Mutational analysis of a minibinder against a DUF2958 protein

The target is a bacterial DUF2958 domain-containing protein.

Target sequence: MKLLTKEIERQLPPLGANENDPDPIAWVKFFTPDSNWTWYGMEYDPEKRIFFGLVHGFETEYGHFSLDELEQARGLLGLPVERDKFFTPTPASDLE

Starting minibinder sequence: NPPSPEERSLITQIFEAKKKFVAATAAAENASPSETKLLRELHEIREALTPKLHRLIQQLADAIAERLGGDFTQREKMQLAWVALNQ

A model of the two together, with the target as the first chain:
């Protein structure tokens, strides 16, 4: 499955765009079906292929994450990362 | 120190849930975009299986950690589960 579509990419602001926004919008959700990891993309740099957003893994924290690394990642059972096709743009405050 | 009967049962349940998840994924990929009811049903199946897989894998990790008697971090417990699932 394609993780980042052109439609979603157009909606994502560049890195740093939410600097003064206390409750930025997550535009995309990625997840592992076979590990308990979720990535919410809030900002994206198309040249570096890097997001900024909320990462739910062993801990929940804001950070940067690579689209290239997500495309290569596999969970505990060898399943690839997926994009939640039913995710709607969601404020960060509703993700925690 | 061999895996317990509980651990073996969890492993079986995990692989059964994985098979169902993979089958639903393949069915969704093969469906026509116009088959909206089928696509919704397959999504619901996959949405139900995801938390089940997460729960079963965590239970396996916890069971292995308890049997080994160590003070394992969550990351270490997941590594124990990975080893068990790839044997």
């Amino acid at each position: 499955m394609k993780l980042l579509t052109k439609e979603i990419e157009r909606q994502l602001p560049p890195l740093g765009a939410n600097e003064n926004d206390p409750d930025p919008i997550a535009w995309v959700k990625f997840f592992t079906p076979d590990s308990n990891w979720t990535w919410y993309g809030m900002e994206y740099d198309p040249e570096k292929r890097i997001f900024f957003g909320l990462v739910h893994g062993f801990e929940t924290e804001y950070g940067h994450f690579s689209l290239d690394e997500l495309e290569q990642a596999r969970g505990l059972l060898g399943l690839p990362v997926e994009r939640d096709k039913f995710f709607t743009p969601t404020p960060a405050s509703d993700l925690e | 120190n061999p895996p317990s009967p509980e651990e073996r049962s969890l492993i079986t349940q995990i692989f059964e849930a994985k098979k169902k998840f993979v089958a639903a994924t393949a069915a969704a990929e093969n469906a026509s975009p116009s088959e909206t009811k089928l696509l919704r049903e397959l999504h619901e199946i996959r949405e139900a299986l995801t938390p089940k897989l997460h729960r079963l894998i965590q239970q396996l990790a916890d069971a292995i950690a308890e049997r080994l008697g160590g003070d394992f971090t969550q990351r270490e417990k997941m590594q124990l589960a990975w080893v068990a699932l790839n044997q």

All structures and outcomes described here are predicted rather than measured, and real binding may differ.

The first trial combines R40->I and H43->I in the binder's second helix with R75->G in its third, and the set is predicted to be severely damaging. In the starting design, H43 rests against target F86 and R75 against target F58, while R40 has no stable partner. The variant cannot be placed on the target with confidence. Losing contact with these aromatic residues may be responsible, but no mutation can be blamed individually. The starting design remains the current lead.

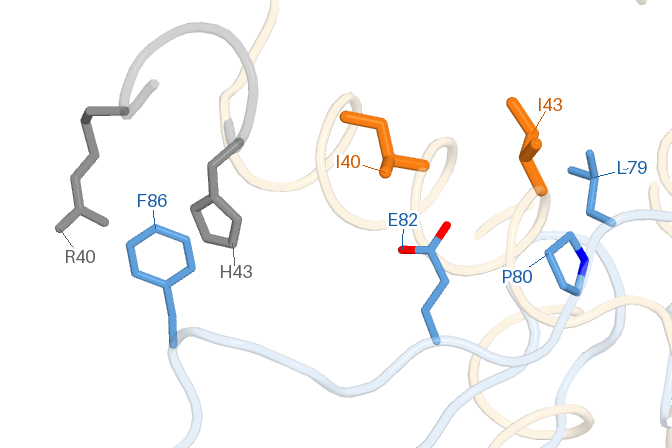
H43->I and R40->I, overlaid on the earlier pose near target L79, P80, E82 and F86, with old side chains in gray, new ones in orange and target residues in blue. Dashes in these pictures mark polar contacts in a single prediction; a bond that most other predictions lack is treated as absent in the text.

In trial 2, W82->L in the third helix is expected to hurt and is not kept. Leucine touches target L76 just as tryptophan does, and binder I57 even gains a contact with target L77, so the contacts do not explain the result. A broad aromatic ring may cover L76 better than a smaller, branched side chain.

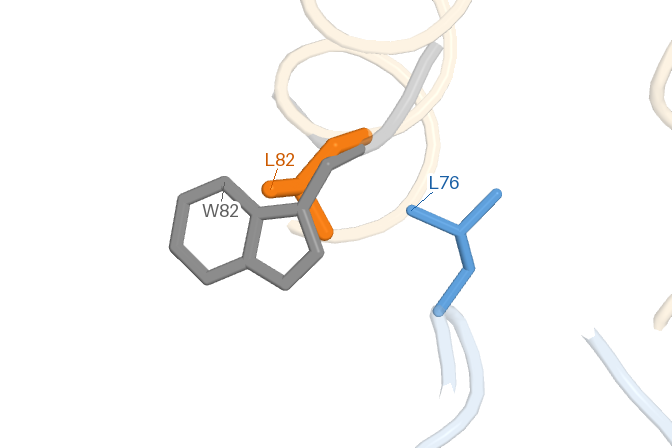
W82->L beside target L76.

Trial 3 makes R46->S in the second helix and yields a poorer predicted binder. Arginine forms a salt bridge with target E82, whereas the short, neutral serine makes no lasting contact. The lost charge pair is the likely cost, and R46 stays.

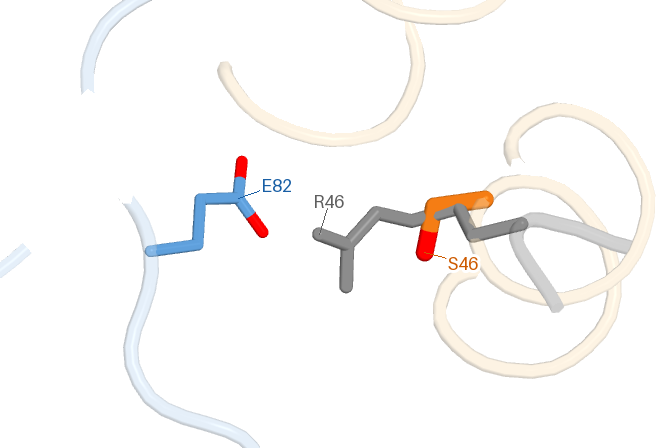
R46->S beside target E82.

H54->T, in the same helix, is disfavored by the calculation in trial 4. Histidine lies against a target loop, hydrogen bonding to N36 and to the backbone of T32, P33 and S35. Threonine merely touches N36, probably because it lacks the reach and geometry of the imidazole ring. A new contact between binder I57 and target L77 does not make up the difference, and the mutation is dropped.

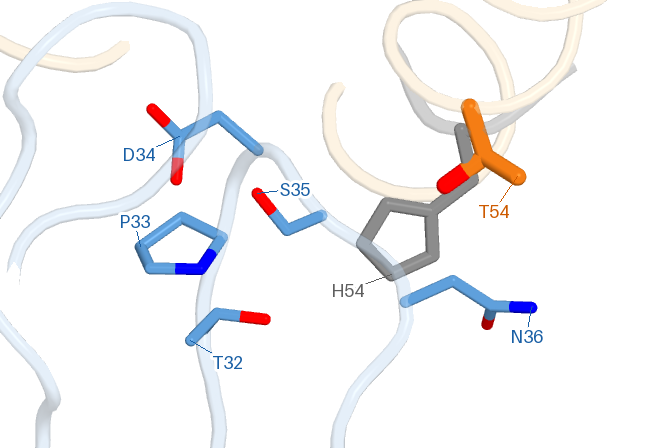
H54->T with the target segment from T32 to N36.

Trial 5 introduces R46->D, which is predicted to be damaging. In place of the salt bridge to target E82, the binder now presents a carboxylate close to that of the glutamate. An attraction presumably becomes a repulsion, and the current lead is unchanged.

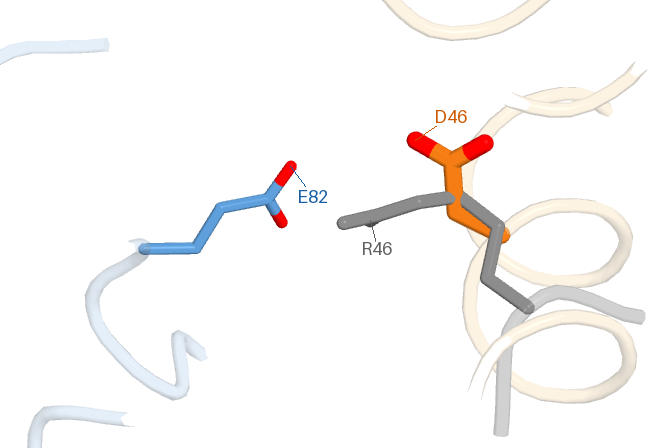
R46->D beside target E82.

In trial 6, F21->Y in the first helix is predicted to be advantageous. Phenylalanine sits against target P33 and L79. Tyrosine keeps P33, exchanges the L79 contact for one with target E82, and hydrogen bonds to that glutamate. Its hydroxyl seems well suited to a spot where nonpolar surface borders an acidic side chain. This variant becomes the current lead.

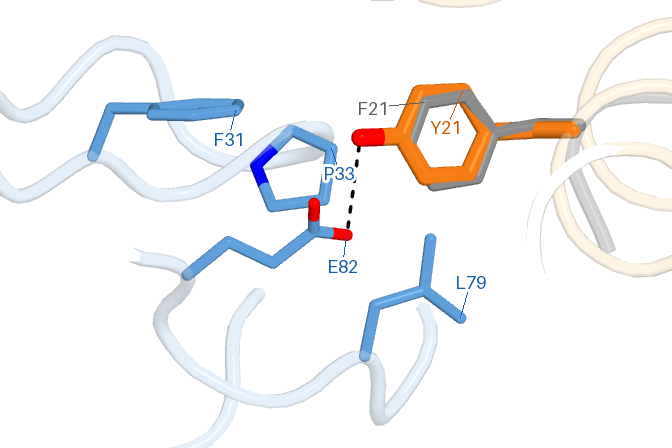
F21->Y among target F31, P33, L79 and E82.

Trial 7 tests R46->Y, and the calculation disfavors it. Tyrosine still reaches target E82, touching it and forming a hydrogen bond, but the salt bridge is gone. Binder H54 also loses a contact that it makes with target D34 in the current lead. A neutral hydrogen bond appears to be an inadequate substitute for positive charge here, and arginine is retained.

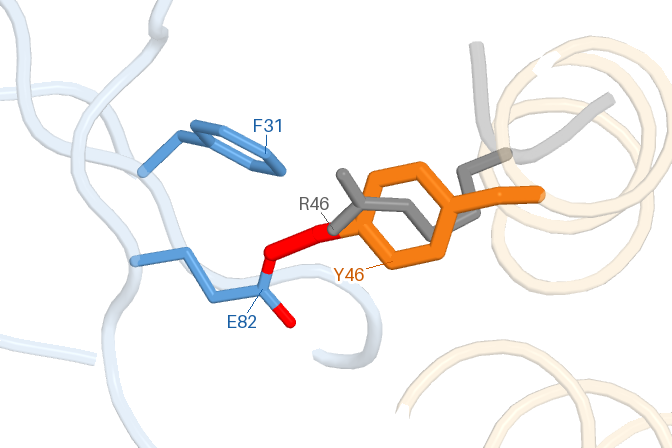
R46->Y with target F31 and E82.

L53->E, in the second helix, gives a far poorer predicted binder in trial 8 and is discarded. Leucine only grazes target P33 and L77, yet with glutamate no reliable arrangement of the complex emerges. A charge may be costly to bury beside these nonpolar residues, or the leucine may help hold the binder's own helices together. Light contact with the target evidently does not make a position free to change.

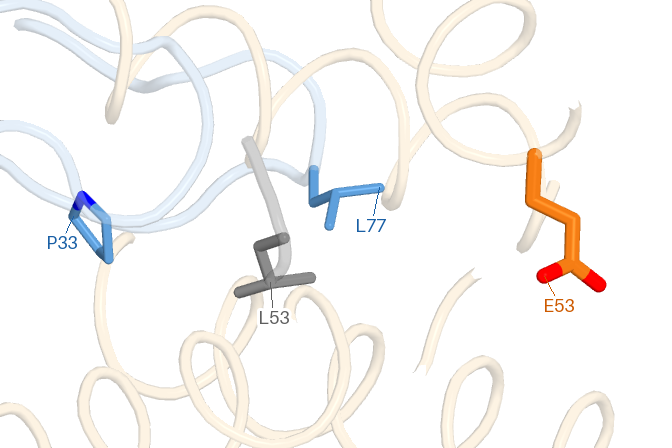
L53->E, overlaid on the earlier pose near target P33 and L77.

Trial 9 makes H54->Y, which is expected to hurt badly. In the current lead, histidine touches target D34 and N36, and hydrogen bonds to N36 and to the backbone of T32, P33 and N36. Tyrosine leans on S35 and N36 without any of these bonds. Since both a smaller and a larger polar residue lose the network, the loop probably requires the particular placement of histidine's ring nitrogens. H54 stays.

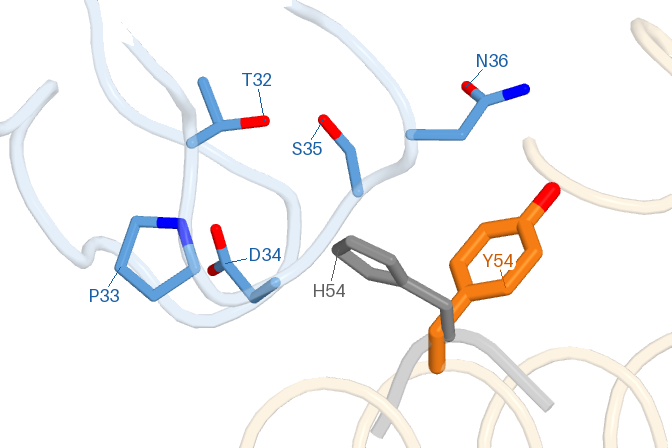
H54->Y with the target segment from T32 to N36.

Trial 10 combines K20->M, R46->K and W82->Y, one in each helix, and the set is favored by the calculation. Binder position 20 has no persistent target contact before or after. Lysine preserves the salt bridge to target E82, and tyrosine preserves the aromatic contact with target L76. With the partners unchanged, the contacts do not account for the gain, and it cannot be assigned to any one mutation. All three pass into the current lead.

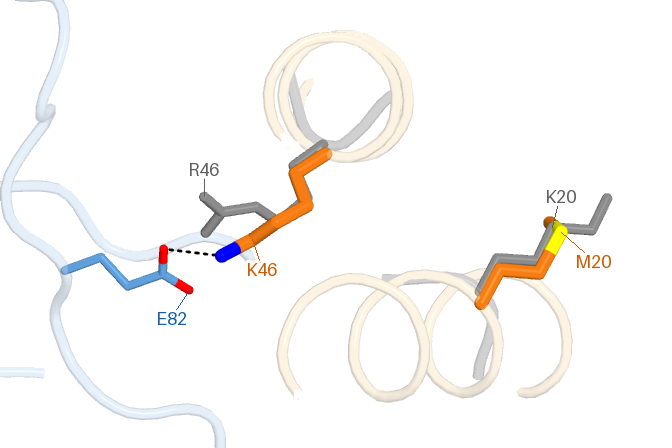
R46->K and K20->M, shown with target E82.

In trial 11, Y21->R is predicted to be damaging and is not adopted. Tyrosine's contacts with target P33 and E82 disappear, including its hydrogen bond. The binder settles into a different pose, in which arginine bonds to the backbone of target E96. Although arginine could in principle pair with E82, a ring against P33 may be what helps keep the original orientation.

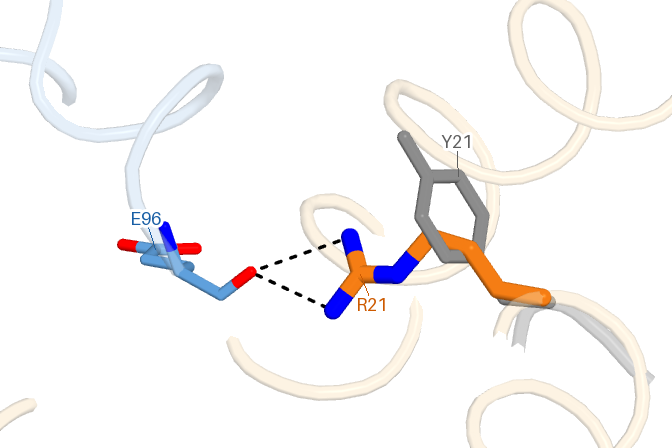
Y21->R and target E96, with the previous binder overlaid on the new pose.

Trial 12 places N86->F in the loop at the binder's C-terminus, producing a poorer predicted binder. In the current lead, asparagine hydrogen bonds to the backbone of target L76, while phenylalanine instead lies against target L77. The added nonpolar contact seems to be worth less than the directional bond it replaces, and N86 is kept.

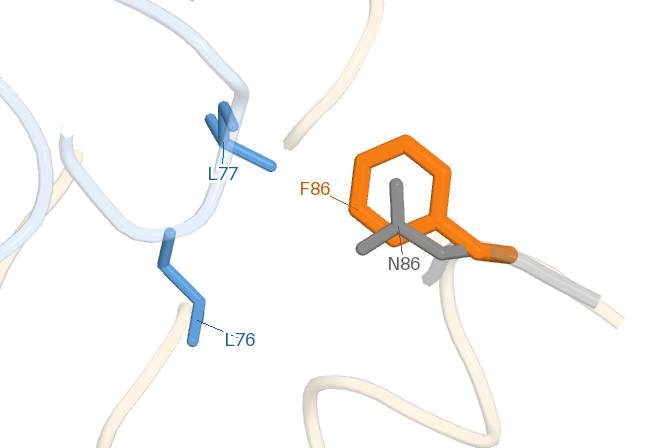
N86->F with target L76 and L77.

The calculation strongly disfavors I57->R, the second-helix mutation of trial 13. Isoleucine fits against target D34, L76 and L77, whereas the arginine variant has no dependable docking position. The acidic D34 might seem a suitable partner, but the likelier effect is to force a long, charged side chain against the leucines. The current lead keeps I57.

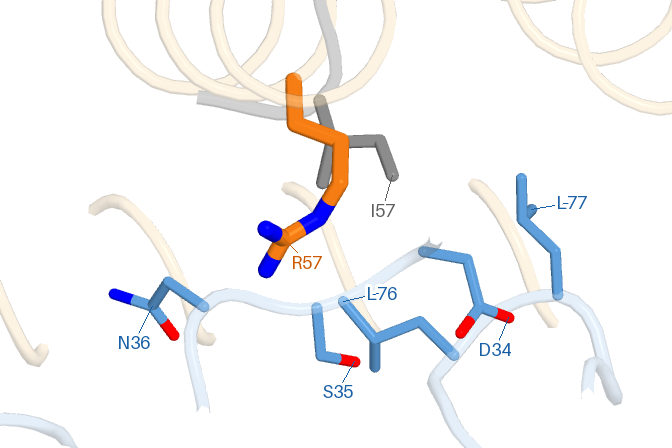
I57->R among target D34, S35, N36, L76 and L77.

Trial 14 joins I14->R and K18->S in the first helix with L53->V in the second, and together they are expected to hurt severely. Beforehand, I14 touches target L77, K18 lies along target L77 and L79 while hydrogen bonding to the L77 backbone, and L53 brushes target P33 and L77. Afterwards, the binder's placement is uncertain. All three mutations alter the surroundings of L77, which suggests a shared cause, although their effects cannot be separated. None is carried forward.

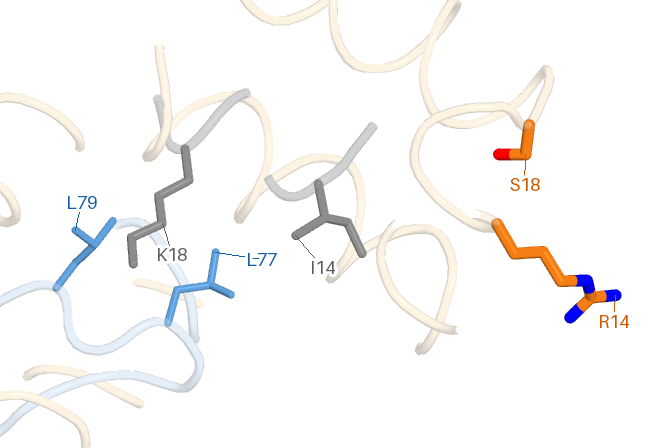
K18->S and I14->R, overlaid on the earlier pose near target L77 and L79.

In trial 15, Y82->F is predicted to be tolerated, with little change either way. Both rings rest on target L76, so the hydroxyl appears dispensable. Together with the earlier leucine result, this points to a preference for an aromatic side chain at binder position 82. The current lead retains tyrosine.

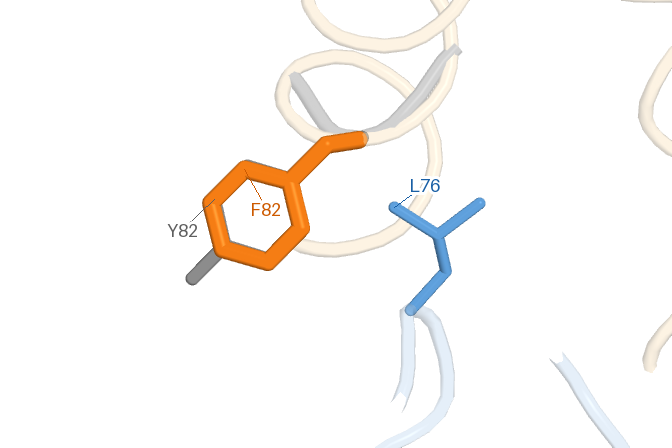
Y82->F beside target L76.

K18->R is essentially neutral in the calculation for trial 16. Arginine reproduces lysine's hydrogen bond to the backbone of target L77 and its contacts with L77 and L79, and binder F15 gains a contact with L77. Either residue offers a long aliphatic stem ending in a hydrogen bond donor, which is probably what the site needs. Lysine stays in the current lead.

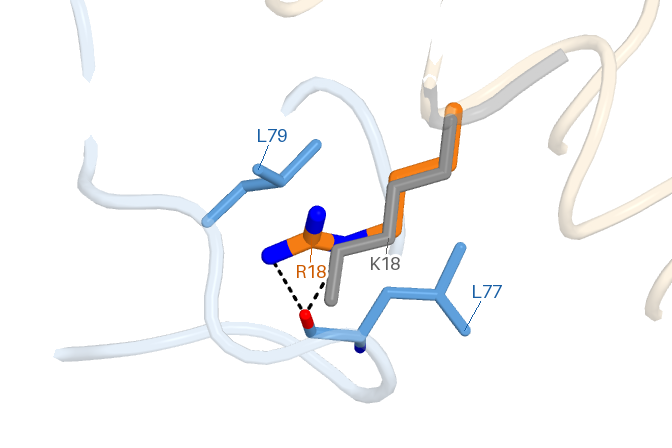
K18->R with target L77 and L79.

Trial 17 introduces A28->D in the first helix and gives a better predicted binder. Alanine has no consistent contact with the target, whereas aspartate forms a salt bridge with target K85. The benefit plausibly comes from adding a complementary charge at a previously unused position, and the mutation is kept.

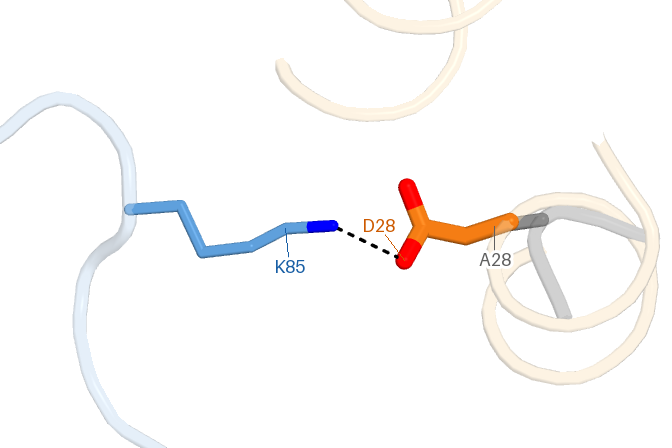
A28->D beside target K85.

The best design overall is that of trial 17, which carries K20->M, F21->Y, A28->D, R46->K and W82->Y. It is a far better predicted binder than the starting design, and its interface is modelled with confidence.

Final sequence: NPPSPEERSLITQIFEAKKMYVAATAADENASPSETKLLRELHEIKEALTPKLHRLIQQLADAIAERLGGDFTQREKMQLAYVALNQ

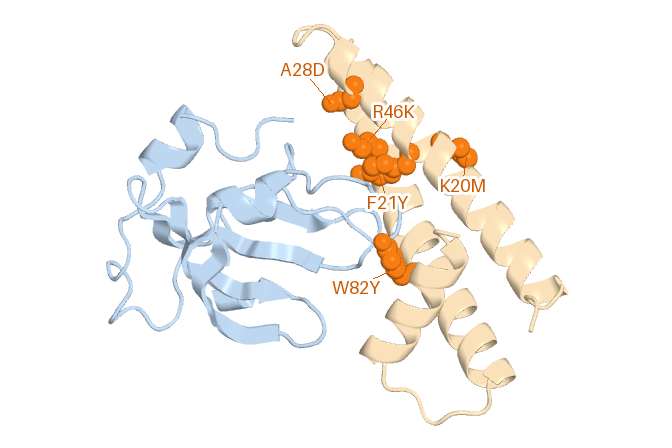
The final complex, with the target in pale blue, the binder in pale orange and the side chains that differ from the start as orange spheres.

The predictions favor a binder that surrounds the target's loop leucines, L76, L77 and L79, with nonpolar surface. Binder I14, I57 and L85 supply aliphatic side chains, with L53 close by, and position 82 does best with an aromatic ring. Hydrogen bonds to the backbone of the same loop come from N86 and from lysine or arginine at position 18. At the target loop from P33 to N36, histidine is preferred at binder position 54 over both replacements tried. Binder Q74, R75 and M78 cover target F58, and R40 and H43 cover target F86, although no trial isolates their contributions.

At the target's charged residues, the predictions favor specific partners: tyrosine at binder position 21 to span P33 and E82, lysine or arginine at 46 to pair with E82, and aspartate at 28 to pair with K85. They argue against placing charged residues at binder positions 53 and 57, removing the positive charge at 46, replacing the ring at 21 with arginine, and giving up the backbone hydrogen bonds made by H54 or N86 for packing alone.